Researcher: The target is a CMP/dCMP-type deaminase domain-containing protein from Micrococcales: MTHELLPSDAELIEAASALLSRVHDPSTVRVAAAARGVSGAVYLGVSLATPRVKVCAESSAVANAKIGGEEAITTIVSVGLGVDDVPHVINPCGVCRELIPKFGHDLRTLIDTGDGVVAAAAPVELLPMPWIRARSYED

The starting binder is a nanobody, numbered sequentially rather than by an antibody scheme: DVQLVESGGGVVQPGGSLRLSCVASGYDSRYYEIGWYRQAPGKEREKVAHIFSRGSTYYADSAKGRFTISRDESKNTVYLQMNSLRPEDTAAYYCRAASLTRRESYWGQGTLVTVSS

In silico complex, binder last:
Amino acid sequence: MTHELLPSDAELIEAASALLSRVHDPSTVRVAAAARGVSGAVYLGVSLATPRVKVCAESSAVANAKIGGEEAITTIVSVGLGVDDVPHVINPCGVCRELIPKFGHDLRTLIDTGDGVVAAAAPVELLPMPWIRARSYED
Amino acid sequence: DVQLVESGGGVVQPGGSLRLSCVASGYDSRYYEIGWYRQAPGKEREKVAHIFSRGSTYYADSAKGRFTISRDESKNTVYLQMNSLRPEDTAAYYCRAASLTRRESYWGQGTLVTVSS
């Protein structure tokens, strides 16, 4: 079940899109992300890619939020550059679907629901059957 | 209905200036990129610059330092100020409104710019 965009989501989409337009490199930087912290501040991230290793833009956006002192993020979006030279919202990879919500508070992830129509999704909608330990271990 | 109407094209000498205008209406500007593109005869259409509703801009390498994109929200108009024009800037210039949240874009009919001695 997805939800309509909020007016404040436009700021995130534009921030990620503007960043991508400045830094896009088809070899090394293909995705930009924007995250809103609980304070309301916006933090940016970019993907890093090599032929064998890729790091998602979302993780660097969340890292920047933590550096900025945020206890959690409330909204996140990532964008990639379409063949039409327009930034488009893209969906998080499996790593990000599991990792990013651990840093969220009532997290809303902006996603492409199909044919470029953007909506917000909760973590359970993106990862309904998460990995679960077979047993507890002492920490 | 989204409508885009370009104007401001013409013939100028090398080194001259022109300001293109794109009157754009019928869309929620918060979720759109407005861009200028150009197409010279026999060439592929290329992006020149774009602007977002919150003012962020982008310039292609061929435009940096010579062209400025801006908007006047009171007139629903996006401008492309073109300075230090060169013969290789000769092209049809098109305004485009492209949605960031839906797979939709709209094009104007174009305005011709000719830079010649």

Where does it sit?

Modeller: Its CDR2 lies along the target helix carrying A10, E14 and S21, while CDR1 reaches L5 and I13. CDR3 meets an acidic patch around the target's D84 and D112, and pairs backbones with G116 and V118. Nothing here is measured in a lab; both the structures and the effects of mutations are computed. Each variant is compared with the reference, the best design so far.

Researcher: Would I regret ordering F52→I/S53→K?

Modeller: Probably; predicted binding gets far worse. In the reference, F52 rests on the target's E14, S17 and A18, and S53 hydrogen-bonds to E14. The variant has no reliable pose, so I can only suggest that isoleucine covers the helix less well than a flat ring.

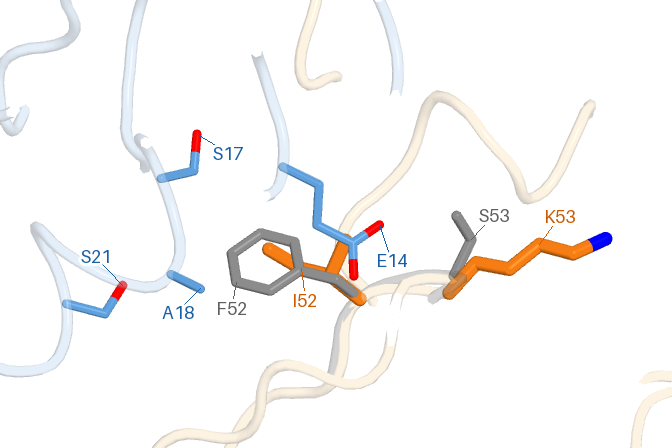
F52→I/S53→K on the reference pose, with old side chains gray, new ones orange, and target residues E14, S17, A18 and S21 blue. In every panel, a dashed line is a polar contact in that particular model; some don't hold up in repeat predictions, and the text doesn't count them.

Researcher: Does T101→V/R103→H do anything to binding?

Modeller: Yes, it is predicted to weaken it greatly, and the binder can no longer be placed with confidence. T101 touches the target's L5 and V118, and R103 forms a salt bridge with D112. Shorter, mostly neutral histidine probably cannot replace that bridge.

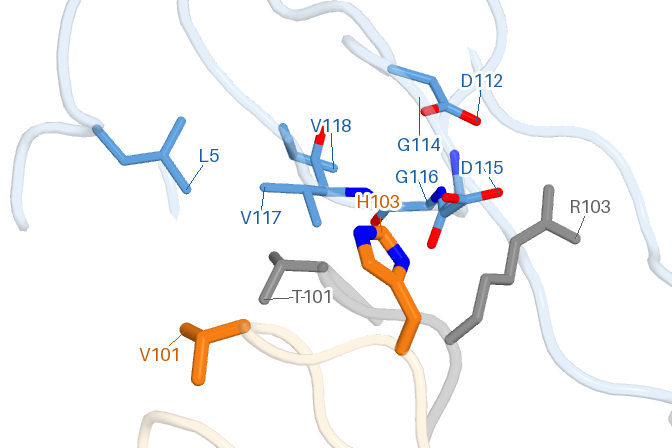
T101→V/R103→H on the reference pose, near target L5, D112 and V118.

Researcher: Is Y58→N/T101→I a better binder than the reference?

Modeller: Yes, it is predicted to be, and it becomes the reference. N58 keeps tyrosine's contact with the target's S21 and adds a hydrogen bond to its backbone. I101 retains the backbone pairing with V118 and offers L5 and V118 a more hydrophobic surface. The binder's R30 also reaches A10. Either mutation could be responsible.

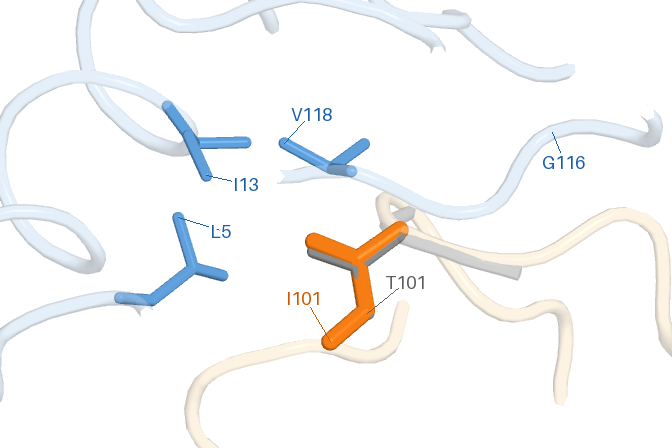
T101→I beside target L5, I13 and V118.

Researcher: Would F52→R/I101→W be a regrettable order?

Modeller: Probably; expected binding drops sharply, with no trustworthy pose. Arginine puts a flexible charge where a ring covers the target helix, and tryptophan may be too bulky between L5 and V118.

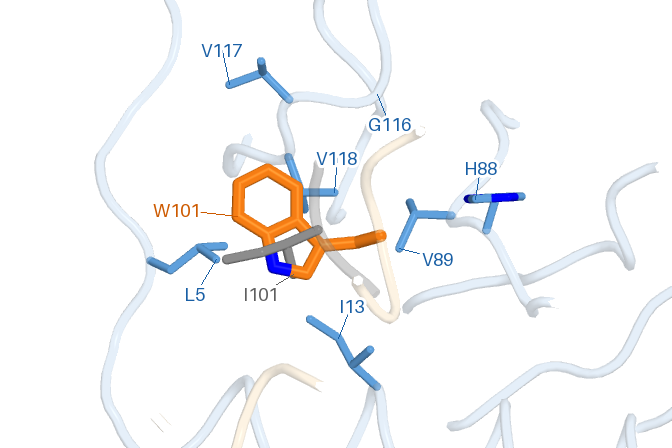
I101→W on the reference pose, among target L5, I13 and V118.

Researcher: Does F52→I/R96→S affect binding at all?

Modeller: Yes, it weakens predicted binding severely, leaving the pose uncertain. Besides losing the ring at 52, the binder gives up R96, which holds the target's D84 by a salt bridge and a hydrogen bond to its backbone. Serine is short and uncharged.

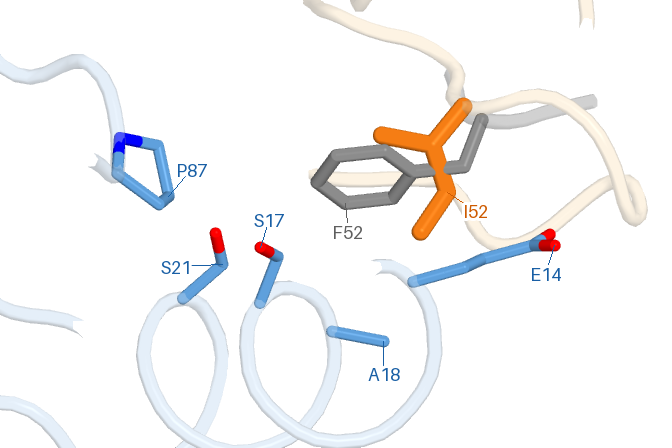
F52→I near target E14, S17, A18 and P87.

Researcher: Does S53→Y/S56→T beat the reference?

Modeller: No, they are predicted to be on par, so the reference stays. Y53 only grazes the target's E14, where serine makes a hydrogen bond, and the binder's R30 leaves A10. T56, with its extra methyl, sits more firmly against A18. These changes may cancel.

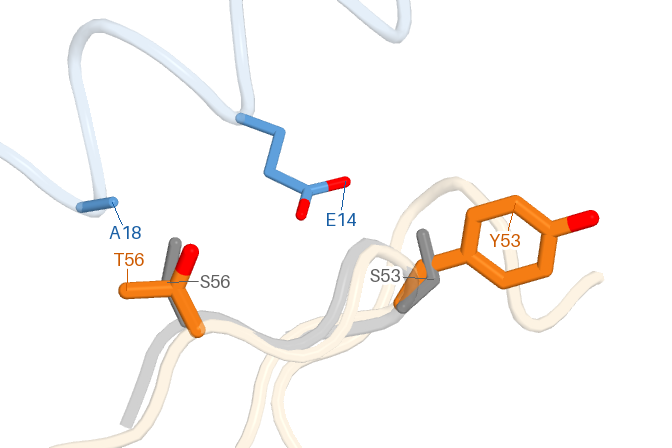
S53→Y/S56→T beside target E14 and A18.

Researcher: Would I be sorry to order R54→S/I101→G?

Modeller: Probably; modelled binding is far poorer, and no dependable pose emerges. R54 lies over the target's E11 and E14, and I101 against L5 and V118. Trimming both plausibly strips packing from two separate patches.

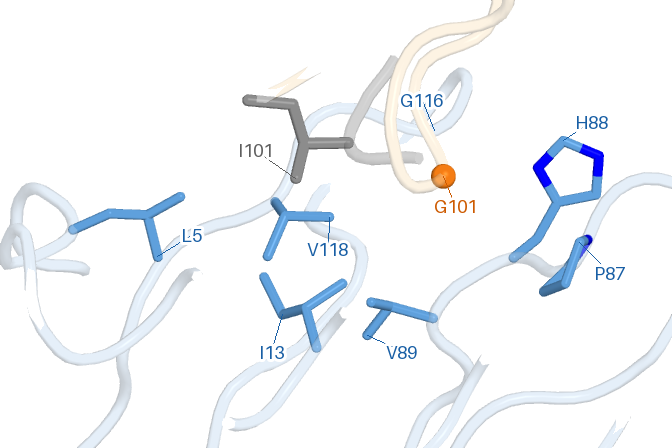
I101→G on the reference pose, near target L5, I13 and V118.

Researcher: Does R96→Y/R103→D change binding?

Modeller: Yes, a large loss is predicted, without a credible pose. The two arginines pair with the target's D84 and D112. Both positive charges go, and D103 would probably be repelled by D112 and D115.

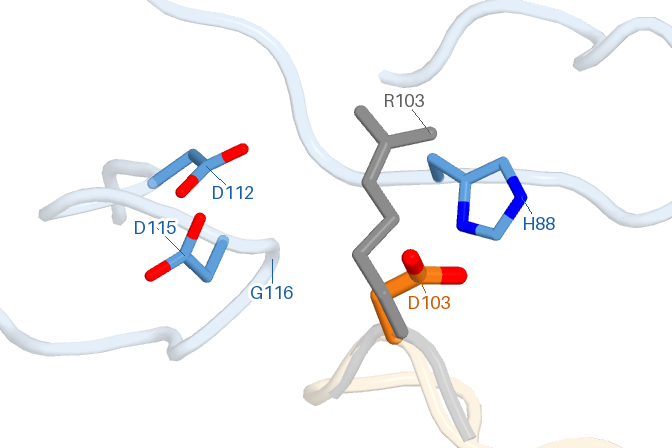
R103→D on the reference pose, near target H88, D112 and D115.

Researcher: Is E33→F/F52→H the better binder?

Modeller: No, it is predicted to be much poorer. F33 leans on the target's V86 and P87, which glutamate only brushes, and H52 keeps phenylalanine's helix contacts. However, the binder's K47 and H50 lose hydrogen bonds to D85 and S21, and R30 leaves A10. F33 may be too large, or histidine too polar.

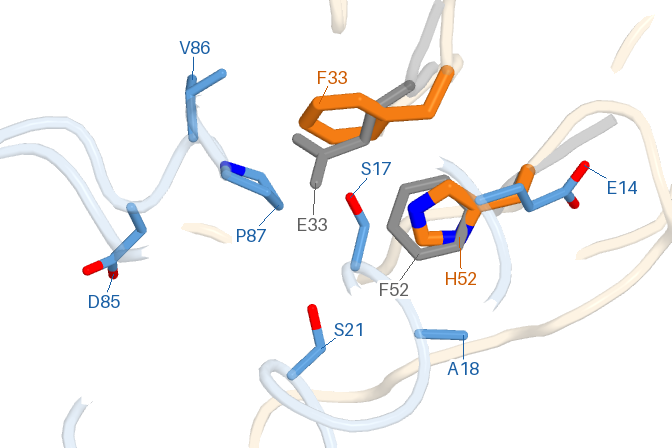
E33→F/F52→H near target E14, S17, A18, V86 and P87.

Researcher: Is R54→N/R102→T an order I'd regret?

Modeller: Probably; computed binding falls steeply. T102 preserves the backbone bond to the target's G116. N54 merely skims the helix, losing arginine's packing on E11 and E14 and its backbone bond to E14, while the binder's F52 also slips off E14. That points to position 54, without isolating it.

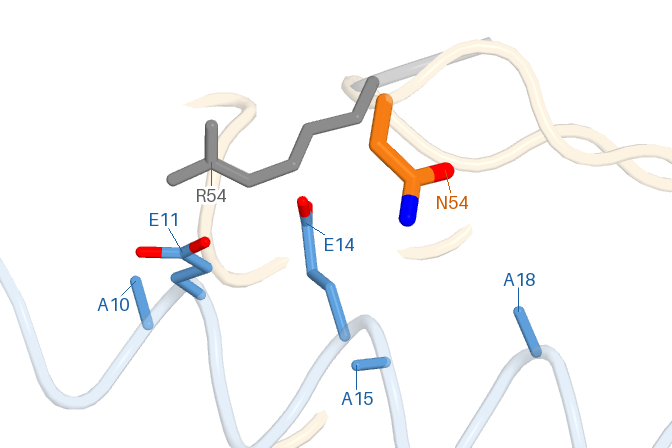
R54→N beside target E11, E14, A15 and A18.

Researcher: Does E33→L/R54→F do anything to binding?

Modeller: Yes, it is predicted to strengthen it, and this becomes the reference. F54 keeps arginine's contacts and extends onto the target's A10, suggesting that coverage matters more than charge here. L33 makes little contact but removes an acid near the target's D85. The binder's K47 trades its hydrogen bond to D85 for a salt bridge, and Y37 engages D84, although R30 and H50 let go of A10 and S21.

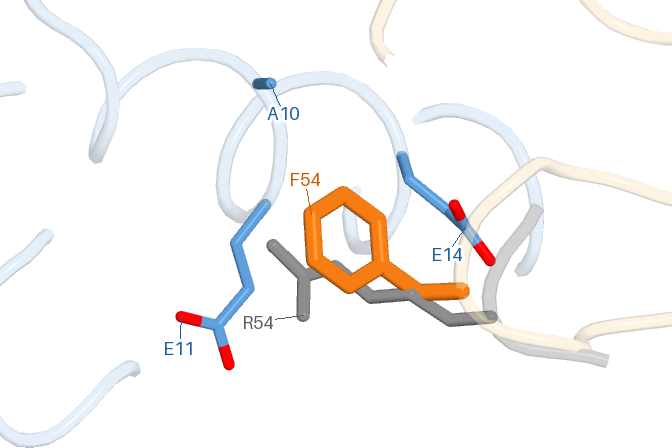
R54→F against target A10, E11 and E14.

Researcher: Does F54→E/L100→V bind better than the reference?

Modeller: No, far worse by prediction. E54 retains only packing on the target's E14 and brings a negative charge to an acidic helix. The binder's G55 and S56 lose their backbone bonds to E14 too. Shorter V100 still touches I13 but no longer reaches P87.

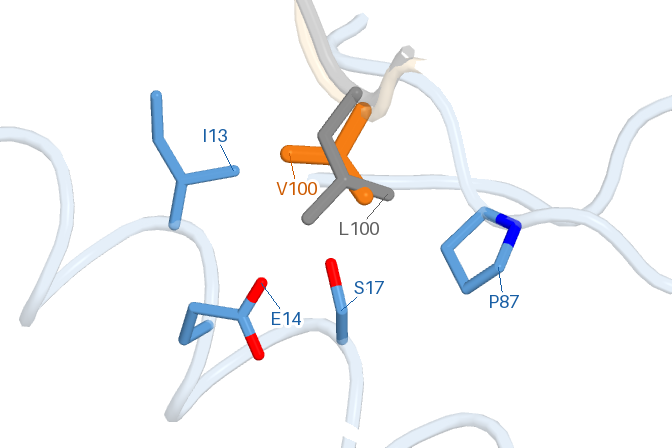
L100→V near target I13 and P87.

Researcher: Would I regret Y31→T/G55→K?

Modeller: Probably; predicted binding gets worse. Y31 covers the target's L5 and A10 and hydrogen-bonds to the L6 backbone, whereas T31 hardly reaches A10. K55 keeps glycine's backbone bond to E14, so the lost tyrosine is the likelier cause.

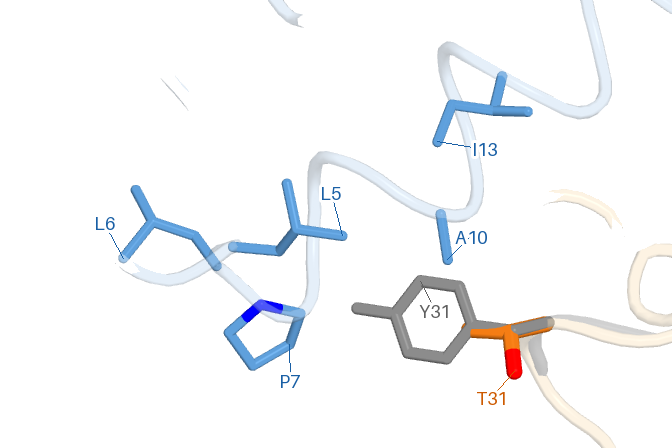
Y31→T near target L5, L6 and A10.

Researcher: Does G55→E/A98→D have any effect?

Modeller: Yes, it is expected to weaken binding. Both positions keep their contacts, 55 with the target's E14 and 98 with V86, but the binder's Y37 leaves D84 and K47 stops packing against D85. Adding two acids against an acidic surface is plausibly the cost.

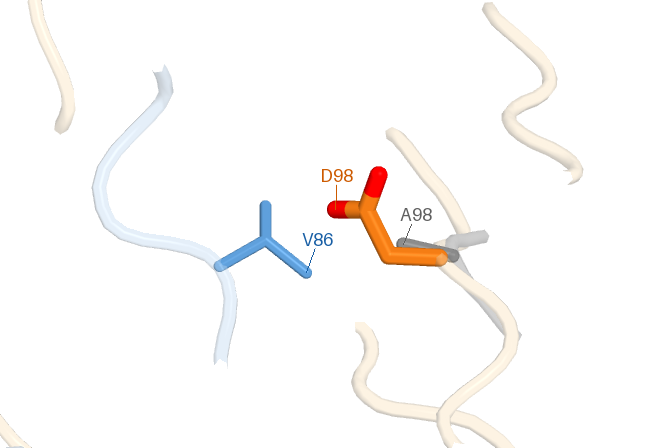
A98→D beside target V86.

Researcher: Is D28→T/S53→G a better binder than the reference?

Modeller: Yes, it is predicted to be, and it becomes the reference. Position 28 has no steady contact either way, and G53 keeps serine's backbone bond to the target's E14. The binder's Y31 gains packing on I13 and R96 on D84, while Y37 loses its D84 packing and K47 its salt bridge. These contacts don't clearly explain the gain; less negative charge or a more flexible CDR2 might.

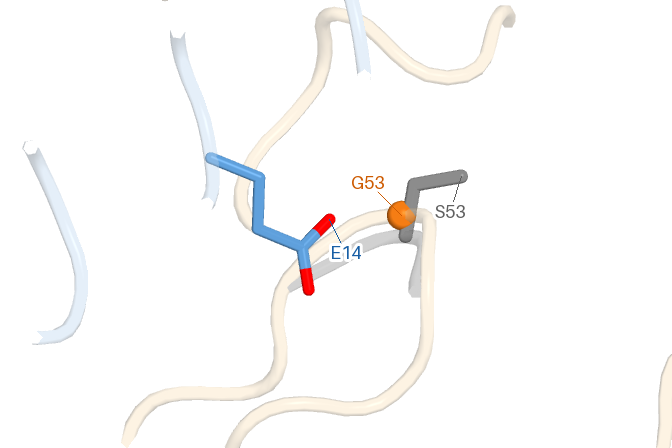
S53→G beside target E14.

Researcher: Which design comes out best overall?

Modeller: That last variant, which carries D28→T/E33→L/S53→G/R54→F/Y58→N/T101→I: DVQLVESGGGVVQPGGSLRLSCVASGYTSRYYLIGWYRQAPGKEREKVAHIFGFGSTNYADSAKGRFTISRDESKNTVYLQMNSLRPEDTAAYYCRAASLIRRESYWGQGTLVTVSS

It is predicted to bind far better than the start, with a confidently modelled interface.

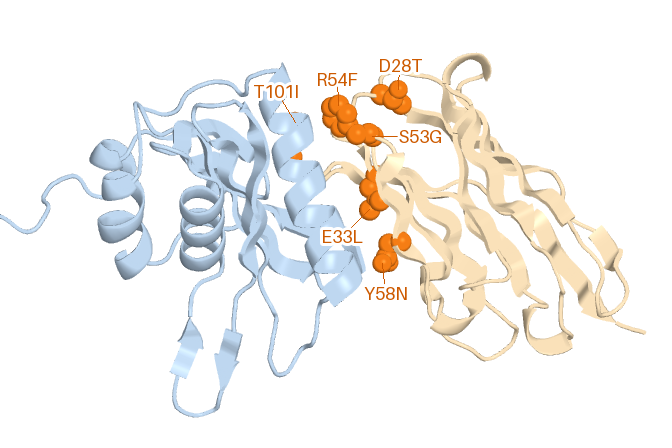
The final complex, with the target pale blue, the binder pale orange and side chains that differ from the start as orange spheres.

Researcher: So what does this target want from a binder?

Modeller: Mutations come in pairs, so individual preferences are inferences. The predictions favor aromatic side chains at binder positions 31, 52 and 54 to cover the target's L5 and first helix, with the backbone of 53 to 56 hydrogen-bonding to E14 and asparagine at 58 reaching S21.

They favor aliphatic side chains against the hydrophobic patches: L33 and A98 on the target's V86, L100 across I13 and P87, and I101 between L5 and V118. The backbones of 101 and 102 should stay paired with V118 and G116.

Arginines at 96 and 103 suit the acidic edge. R96 bridges to the target's D84, while R103 ends up against H88, D115 and G116, without its earlier D112 salt bridge. Avoid adding acids at the interface, replacing F52 or those arginines, shrinking 31, 54 or 100, or making 101 tiny or very bulky.